Target, 4-hydroxy-4-methyl-2-oxoglutarate aldolase from Noviherbaspirillum: MNQASTSDLHDACMNNPECQLQVARPGLKSFGAKPVYNGEITTVAASNGAPLRLRDQLSEPGQQRVLVVEGGGHAAEWALLGDKLSQLALDNGWSGVVLNGYVRDVATLRNIPLGIHALGSISSRPRWPAHIQAMHDIALAFQGVRFLPGQWLYADEDGIVVVARRITV

Starting nanobody (VHH), numbered sequentially along the chain: QVQLVESGGGLVQAGGSLRLSCTASGRTSDIFDYAWFRQAPGKEREFLATVDVKYGITYYMDSVKGRFTISRDKGKNTVYLQMDSLKPEDTAVYYCTAIRGYEVSVYYWGQGTQVTVSS

This is the structural model for those sequences.
């Protein structure tokens, strides 16, 4: 009925190479009203030095997927996800967003039942628009995890784990 | 800081094969993944396949799975894309990508090599 904890998933997978288990390092914080979530990974990255417009990705049918975003890490200058985009993601059936970067509108995000993990929050948004192309389905690497489309991500209050495919037990 | 040079493109008949190469130079010791993308005329750039440097674990998009194979020559900092059973729909510019990542992903791109598959 409920998702197994990430600790239990770790213990089930640690001796099974077929899981291709990866455990995210600490540093990503939960911001949404749904701290426990999972889904198939799809990825997006911005070009170096350019802000990313997540509306394009989150406007697509989510199909209970998790969007994993390279947002520039701790050096990012802007929030890439706020209340309006988070509501859009929920409305379109996304399970969650995992962002290597920052969010804003934290008080409102607490009431949106979308999985949201990010490094923290910042008040600013990009000075937009510039002509920026997102890179879709490219491998991402942060917090010690290699994120690829088609993997499965599990998140809870302890953290995030990634495995090669959905674990149905 | 990382330069990538693709080669091996050209004209080939449908059903034929080509092998693309991508040689990395510069600061390559921290590269995490190599990947291939393509871009057909009038279409968005499309991810095809990736291989990680440490373990050689590969991943393929469904559109090319079973026909394309990504591999590496560790000694030459070279990644390959073997393309078999080529179709006219595979006509595109093919790009190699190198990915360095620790706390943030950093991407390097080649200039691309043209592949044309004739009927």
């Amino acid at each position: 009925m409920n998702q197994a904890s990430t600790s239990d998933l770790h213990d089930a997978c640690m001796n099974n190479p077929e899981c291709q288990l990866q455990v995210a390092r600490p540093g990503l914080k939960s911001f949404g009203a749904k701290p426990v979530y999972n889904g198939e990974i799809t990825t997006v990255a911005a070009s170096n030095g350019a802000p990313l417009r997540l509306r394009d990705q989150l406007s697509e049918p989510g199909q209970q997927r998790v969007l994993v975003v390279e947002g520039g890490g701790h050096a990012a200058e802007w929030a890439l996800l706020g209340d309006k985009l988070s509501q859009l993601a929920l409305d379109n059936g996304w399970s969650g967003v995992v962002l290597n970067g920052y969010v804003r509108d934290v008080a409102t995000l607490r009431n949106i039942p979308l999985g949201i993990h990010a490094l923290g929050s910042i008040s600013s948004r990009p000075r937009w628009p510039a002509h920026i192309q997102a890179m879709h389905d490219i491998a991402l690497a942060f917090q010690g995890v290699r994120f690829l489309p088609g993997q499965w991500l599990y998140a809870d209050e302890d953290g995030i784990v990634v495995v090669a495919r959905r674990i149905t037990v | 800081q990382v330069q990538l040079v693709e080669s091996g493109g050209g004209l080939v008949q449908a059903g034929g094969s080509l092998r693309l190469s991508c040689t990395a130079s510069g600061r390559t010791s921290d590269i995490f993944d190599y990947a291939w993308f393509r871009q057909a005329p009038g279409k968005e750039r499309e991810f095809l396949a990736t291989v990680d440097v440490k373990y050689g674990i590969t991943y393929y998009m469904d559109s090319v799975k079973g026909r394309f194979t990504i591999s590496r020559d560790k000694g030459k900092n070279t990644v390959y894309l073997q393309m078999d059973s080529l179709k006219p729909e595979d006509t595109a510019v093919y790009y190699c990508t190198a990915i360095r990542g620790y706390e943030v992903s950093v991407y390097y791109w080649g200039q691309g090599t043209q592949v044309t598959v004739s009927s």

Every structure and every effect on binding described here was predicted by computer, not measured.

## Variant 1: position 105

The mutation S to V at position 105, in CDR3, was predicted to weaken binding greatly. The nanobody's S105 had lain against the target's E70, hydrogen bonding to it through both backbone and side chain, and had also bonded to the backbone of target A141. Valine has no hydroxyl and is bulkier, so it probably disrupted a snug polar site. The variant could not be placed reliably on the target, and the starting design remained the current lead.

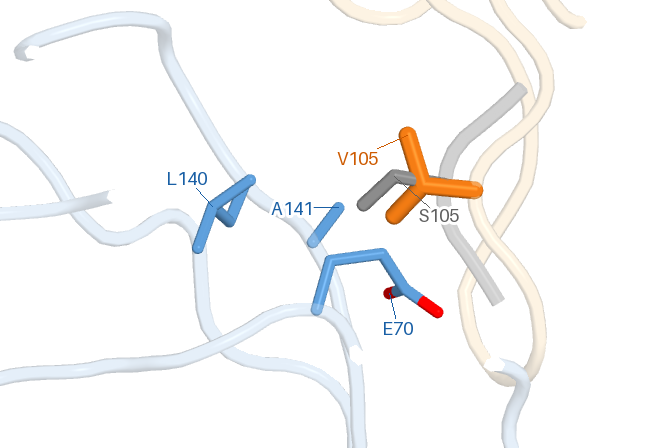
S to V at position 105 near E70, L140 and A141, with the old side chain in gray, the new one in orange and target residues in blue. The close-ups each come from a single predicted structure, whose polar contacts are dashed; the text follows the consensus of the predictions, so the two can differ.

## Variant 2: position 99

Changing I to Y at position 99, also in CDR3, gave a much poorer predicted binder. The isoleucine had rested against the target's loop residues I138 and A139. With tyrosine there was no trustworthy complex to inspect, but a plausible inference is that the ring needed more room than this spot offered.

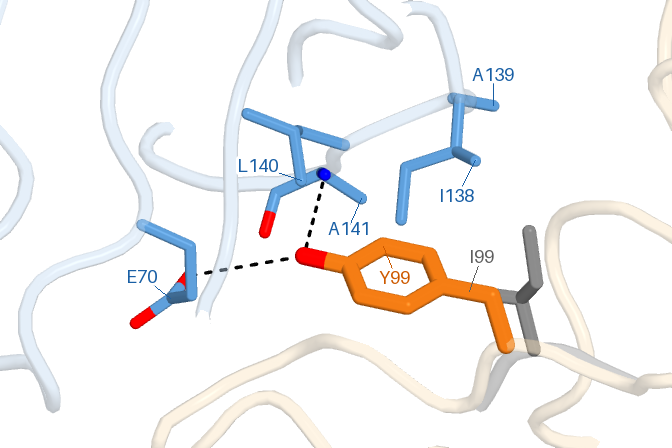
I to Y at position 99, with target residues E70 and I138 through A141.

## Variant 3: positions 57 and 106

This variant combined I to Q at position 57, in CDR2, with V to I at position 106, in CDR3, and left predicted binding about the same. The binder's I57 had only grazed target Q20 and R146, and glutamine grazed R146 alone. Neither residue at 106 made a lasting contact with the target. With so little at stake at either site, a neutral result made sense, and neither mutation was kept.

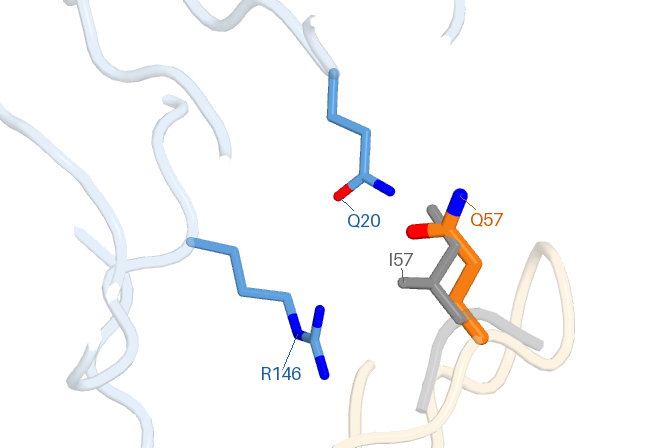
I to Q at position 57, beside target Q20 and R146.

## Variant 4: position 105

With S to Y at position 105, the design became a far poorer predicted binder, and its placement on the target was uncertain. Tyrosine has a hydroxyl, but carries it at the far end of a large ring, where it could hardly reproduce serine's bonds to target E70 and A141. Together with the valine result, this suggested that the site needed a hydroxyl on a very small side chain.

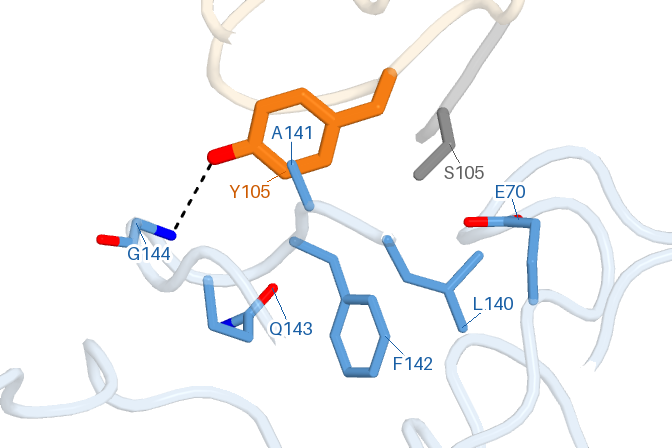
S to Y at position 105, with target E70 and L140 through G144.

## Variant 5: position 57

Replacing I with V at position 57 made no real difference to predicted binding. The faint contacts with target Q20 and R146 gave way to a hydrogen bond from the binder's backbone to R146, while the binder's I99 lost touch with target I138. These shifts may have cancelled, or may both have been minor. The starting design was still the current lead.

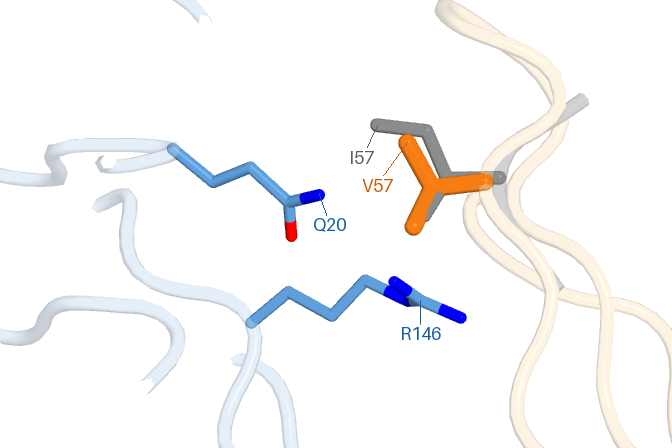
I to V at position 57, shown with target Q20 and R146.

## Variant 6: position 103

The mutation E to Y at position 103, in CDR3, was predicted to strengthen binding. The glutamate had contributed only a backbone hydrogen bond to target N100. Tyrosine kept that bond and added side-chain contact with target Q143. Next door, the binder's Y102 settled against target R25 and formed a backbone-to-backbone hydrogen bond with G144, although I99 lost its contact with target I138.

The likely explanation is that an idle charged side chain became a ring able to cover target surface, helping this part of CDR3 to seat. This variant became the current lead.

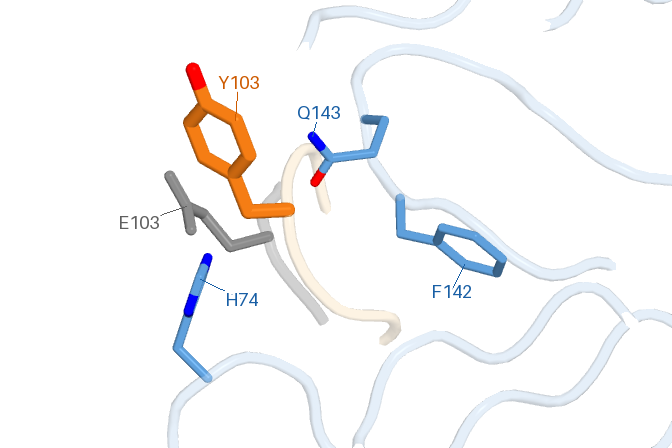
E to Y at position 103, with target H74, F142 and Q143.

## Variant 7: positions 33 and 102

Pairing D to E at position 33, in CDR1, with Y to H at position 102, in CDR3, was predicted to weaken binding sharply. The binder's D33 had formed a salt bridge with target R146. Glutamate, with the same charge but one more carbon, lost the bridge and retained only the contact with A139. Histidine at 102 preserved the backbone bonds to target Q143 and G144 but no longer touched R25. Either mutation, or both, could have been responsible, and neither was carried forward.

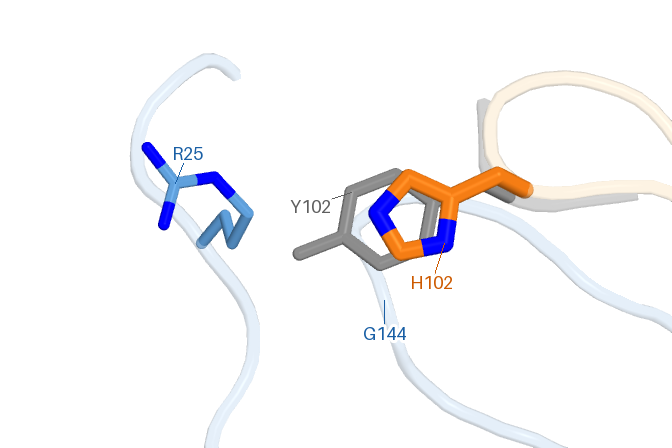
Y to H at position 102, near target R25 and G144.

## Variant 8: positions 33 and 107

A much poorer predicted binder came from D to I at position 33 together with Y to N at position 107, in CDR3. No dependable binding geometry emerged. Isoleucine could not pair with target R146 as aspartate had. The binder's Y107 had covered target A45 and I138 and hydrogen bonded to the backbone of A139, and a small polar asparagine would be a poor match for that hydrophobic patch. The two effects could not be separated.

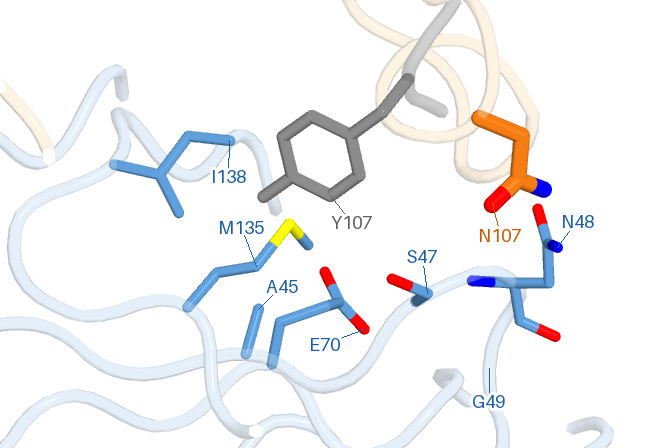
Y to N at position 107, laid onto the earlier design's pose, with target A45, S47, N48, G49, E70, M135 and I138.

## Variant 9: position 99

Changing I to T at position 99 produced a better predicted binder. Threonine touched target A139 just as isoleucine had, and the binder's F32 gained contact with A139 too. Meanwhile, the binder's D33 lost its salt bridge to target R146, D52 lost contact with R146, and M61 moved off target D137.

These contacts did not readily explain the gain, though a smaller residue may have fitted better where tyrosine had fared so badly. The salt bridge was evidently dispensable in this setting. T99 joined Y103 in the current lead.

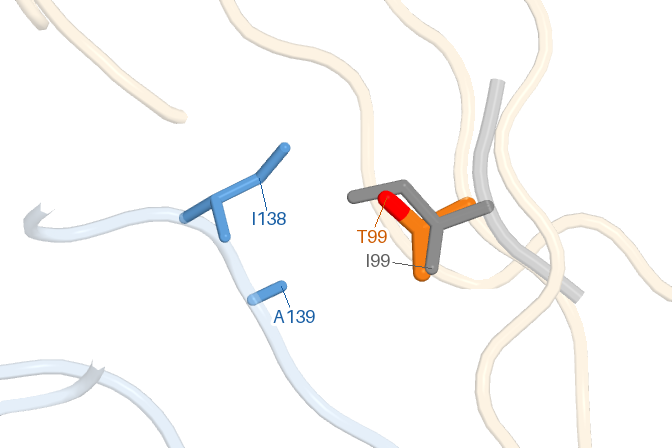
I to T at position 99, next to target I138 and A139.

## Variant 10: position 101

Predicted binding weakened severely with G to N at position 101, in CDR3, and the complex could no longer be modelled with confidence. The glycine had only brushed target A141, so lost contacts were an unlikely cause. Glycine allows tight approaches and unusual backbone angles, and the loop may have depended on either.

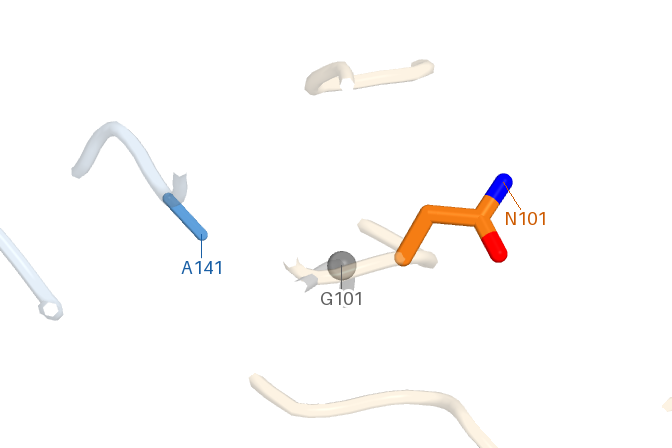
G to N at position 101, beside target A141.

## Variant 11: positions 57 and 102

Together, I to N at position 57 and Y to T at position 102 were predicted to strengthen binding. Where isoleucine had merely skimmed target Q20, asparagine's amide made a hydrogen bond to it. Threonine at 102 kept the backbone bonds to target Q143 and G144 while giving up the tyrosine's packing against R25 and G144.

The binder's Y103 took over the R25 contact, a replacement not seen with histidine at 102. A ring at 102 was therefore not essential, but the gain could not be assigned to one mutation. Both entered the current lead.

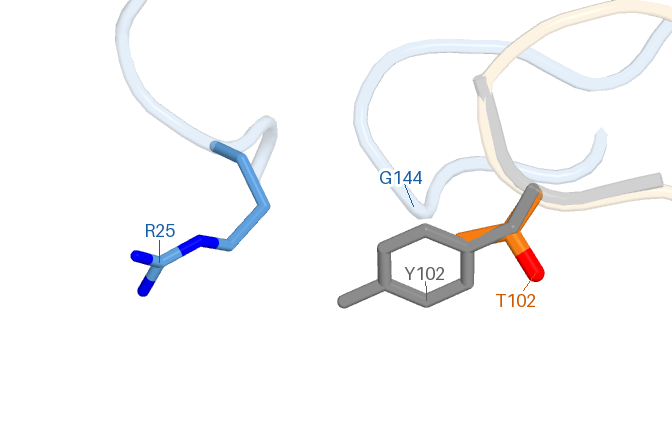
Y to T at position 102, with target R25 and G144.

## Variant 12: position 52

The CDR2 mutation D to L at position 52 made a far poorer predicted binder, with no convincing placement on the target. The aspartate had sat against target L148, so leucine might have seemed a natural partner. That contact alone did not explain the result. Perhaps the larger side chain crowded the site, or aspartate's polar group had supported the shape of CDR2.

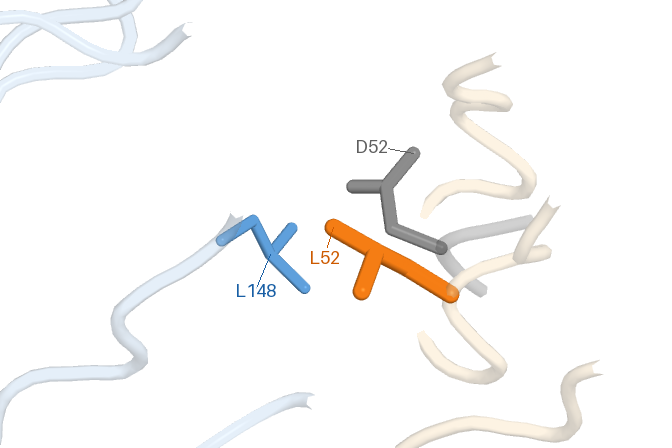
D to L at position 52, near target L148.

## Variant 13: positions 32 and 52

Combining F to H at position 32, in CDR1, with D to F at position 52 was predicted to weaken binding drastically, and left the docking unresolved. The binder's F32 had spanned target A139, A141 and R146, a surface that a smaller, more polar ring might cover less well. Phenylalanine at 52 again put a large hydrophobic group beside target L148. Since leucine there had been so damaging alone, this variant said little about histidine at 32.

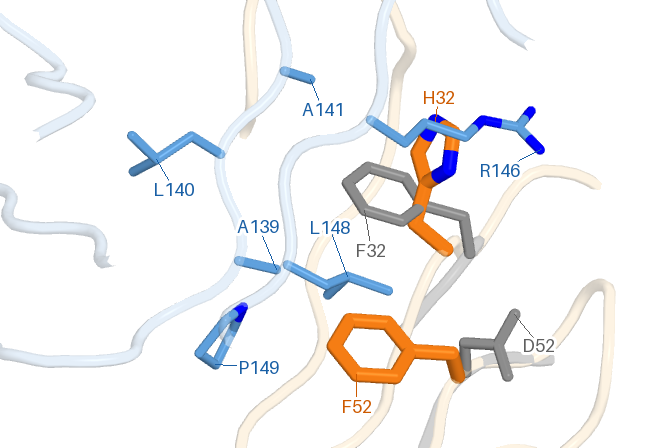
F to H at position 32 and D to F at position 52, laid onto the earlier design's pose, with target A139, L140, A141, R146, L148 and P149.

## Variant 14: position 105

S to Y at position 105, now made in the current lead, again gave a much poorer predicted binder. Here the serine held its earlier bonds to target E70 and A141, plus a backbone-to-backbone bond with A141. Tyrosine once more yielded no reliable complex, suggesting that gains elsewhere could not make up for disturbing this anchor.

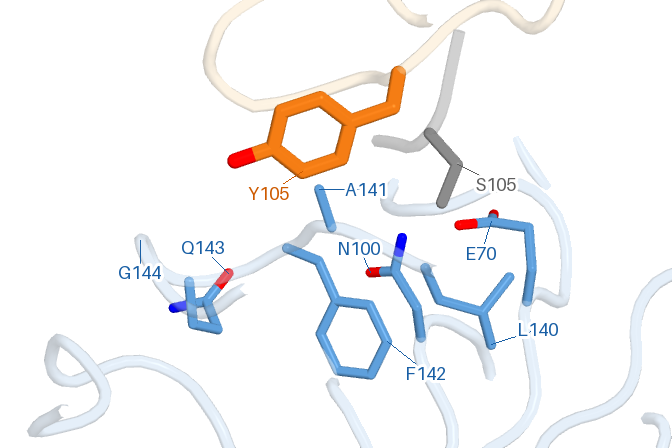
S to Y at position 105, among target E70, N100 and L140 through G144.

## Variant 15: positions 100 and 107

The CDR3 pair R to A at position 100 and Y to F at position 107 yielded a better predicted binder. Arginine and alanine alike made only glancing contact with target A141. Without a hydroxyl, the ring at 107 lost its hydrogen bond and contact with target A139, but it kept A45 and I138 and added M135 and L140, all hydrophobic.

The binder's T99 now bonded to the A139 backbone instead, and S105 gained contact with target L140, while V104 lost a backbone bond to A141. Better burial of the ring is an appealing explanation, but removing the arginine may also have helped. Both mutations were kept in the current lead.

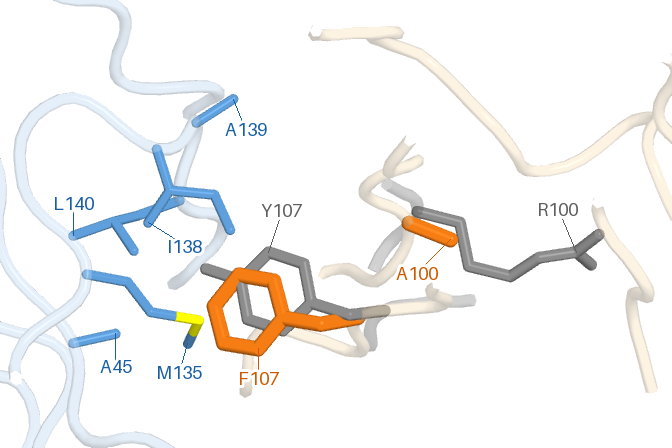
Y to F at position 107 and R to A at position 100, with target A45, M135, I138, A139 and L140.

## Variant 16: positions 33 and 99

Making D to L at position 33 alongside T to I at position 99 was predicted to weaken binding greatly. Leucine touched target A139 and L148, as aspartate had. Isoleucine reached target I138 but could not make threonine's hydrogen bond to the A139 backbone. In CDR2, D52 lost target L148, and Y59 lost P149 and G150.

The reversal at 99 agreed with the earlier preference for threonine, though position 33 may have shared the blame. Both mutations were dropped.

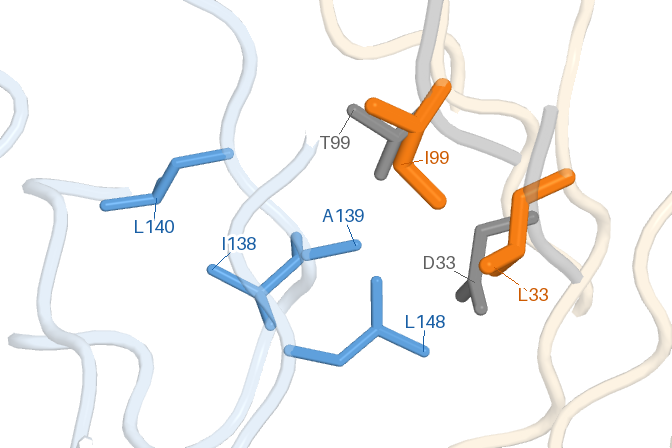
T to I at position 99 and D to L at position 33, with target I138, A139, L140 and L148.

## The best design and what the predictions favored

Variant 15 was the best overall, a far better predicted binder than the start, with a confidently modelled interface. It carried N57, T99, A100, T102, Y103 and F107.

Final sequence: QVQLVESGGGLVQAGGSLRLSCTASGRTSDIFDYAWFRQAPGKEREFLATVDVKYGNTYYMDSVKGRFTISRDKGKNTVYLQMDSLKPEDTAVYYCTATAGTYVSVFYWGQGTQVTVSS

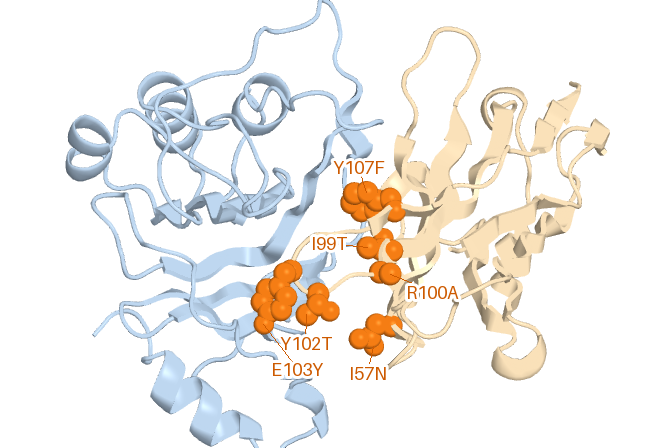
The whole final complex, with the target in pale blue, the binder in pale orange and side chains that differ from the start as orange spheres.

The predictions favored an interface centered on CDR3. It relied on a small serine at 105 bonding to target E70 and A141, glycine at 101, and backbone bonds from position 102 to target F142, Q143 and G144. Tyrosine suited 103, against target R25 and Q143, and threonine suited 99, beside A139. Phenylalanine at 107, introduced with alanine at 100, fitted the hydrophobic patch of target A45, M135, I138 and L140.

Around this core, the binder's F32 covered target A139, A141 and R146, and N57 bonded to Q20. Framework residues F37, F47 and W109 met target M135, D137 and I138, although they were never varied.

The predictions argued against larger side chains at 105 and 101, a bulky ring at 99, and large hydrophobic residues at 52. More tentatively, they favored keeping a ring at 107 and aspartate at 33. Every variant that replaced D33 was a much poorer predicted binder, but each carried a second mutation, and the best design had no salt bridge from D33 to target R146.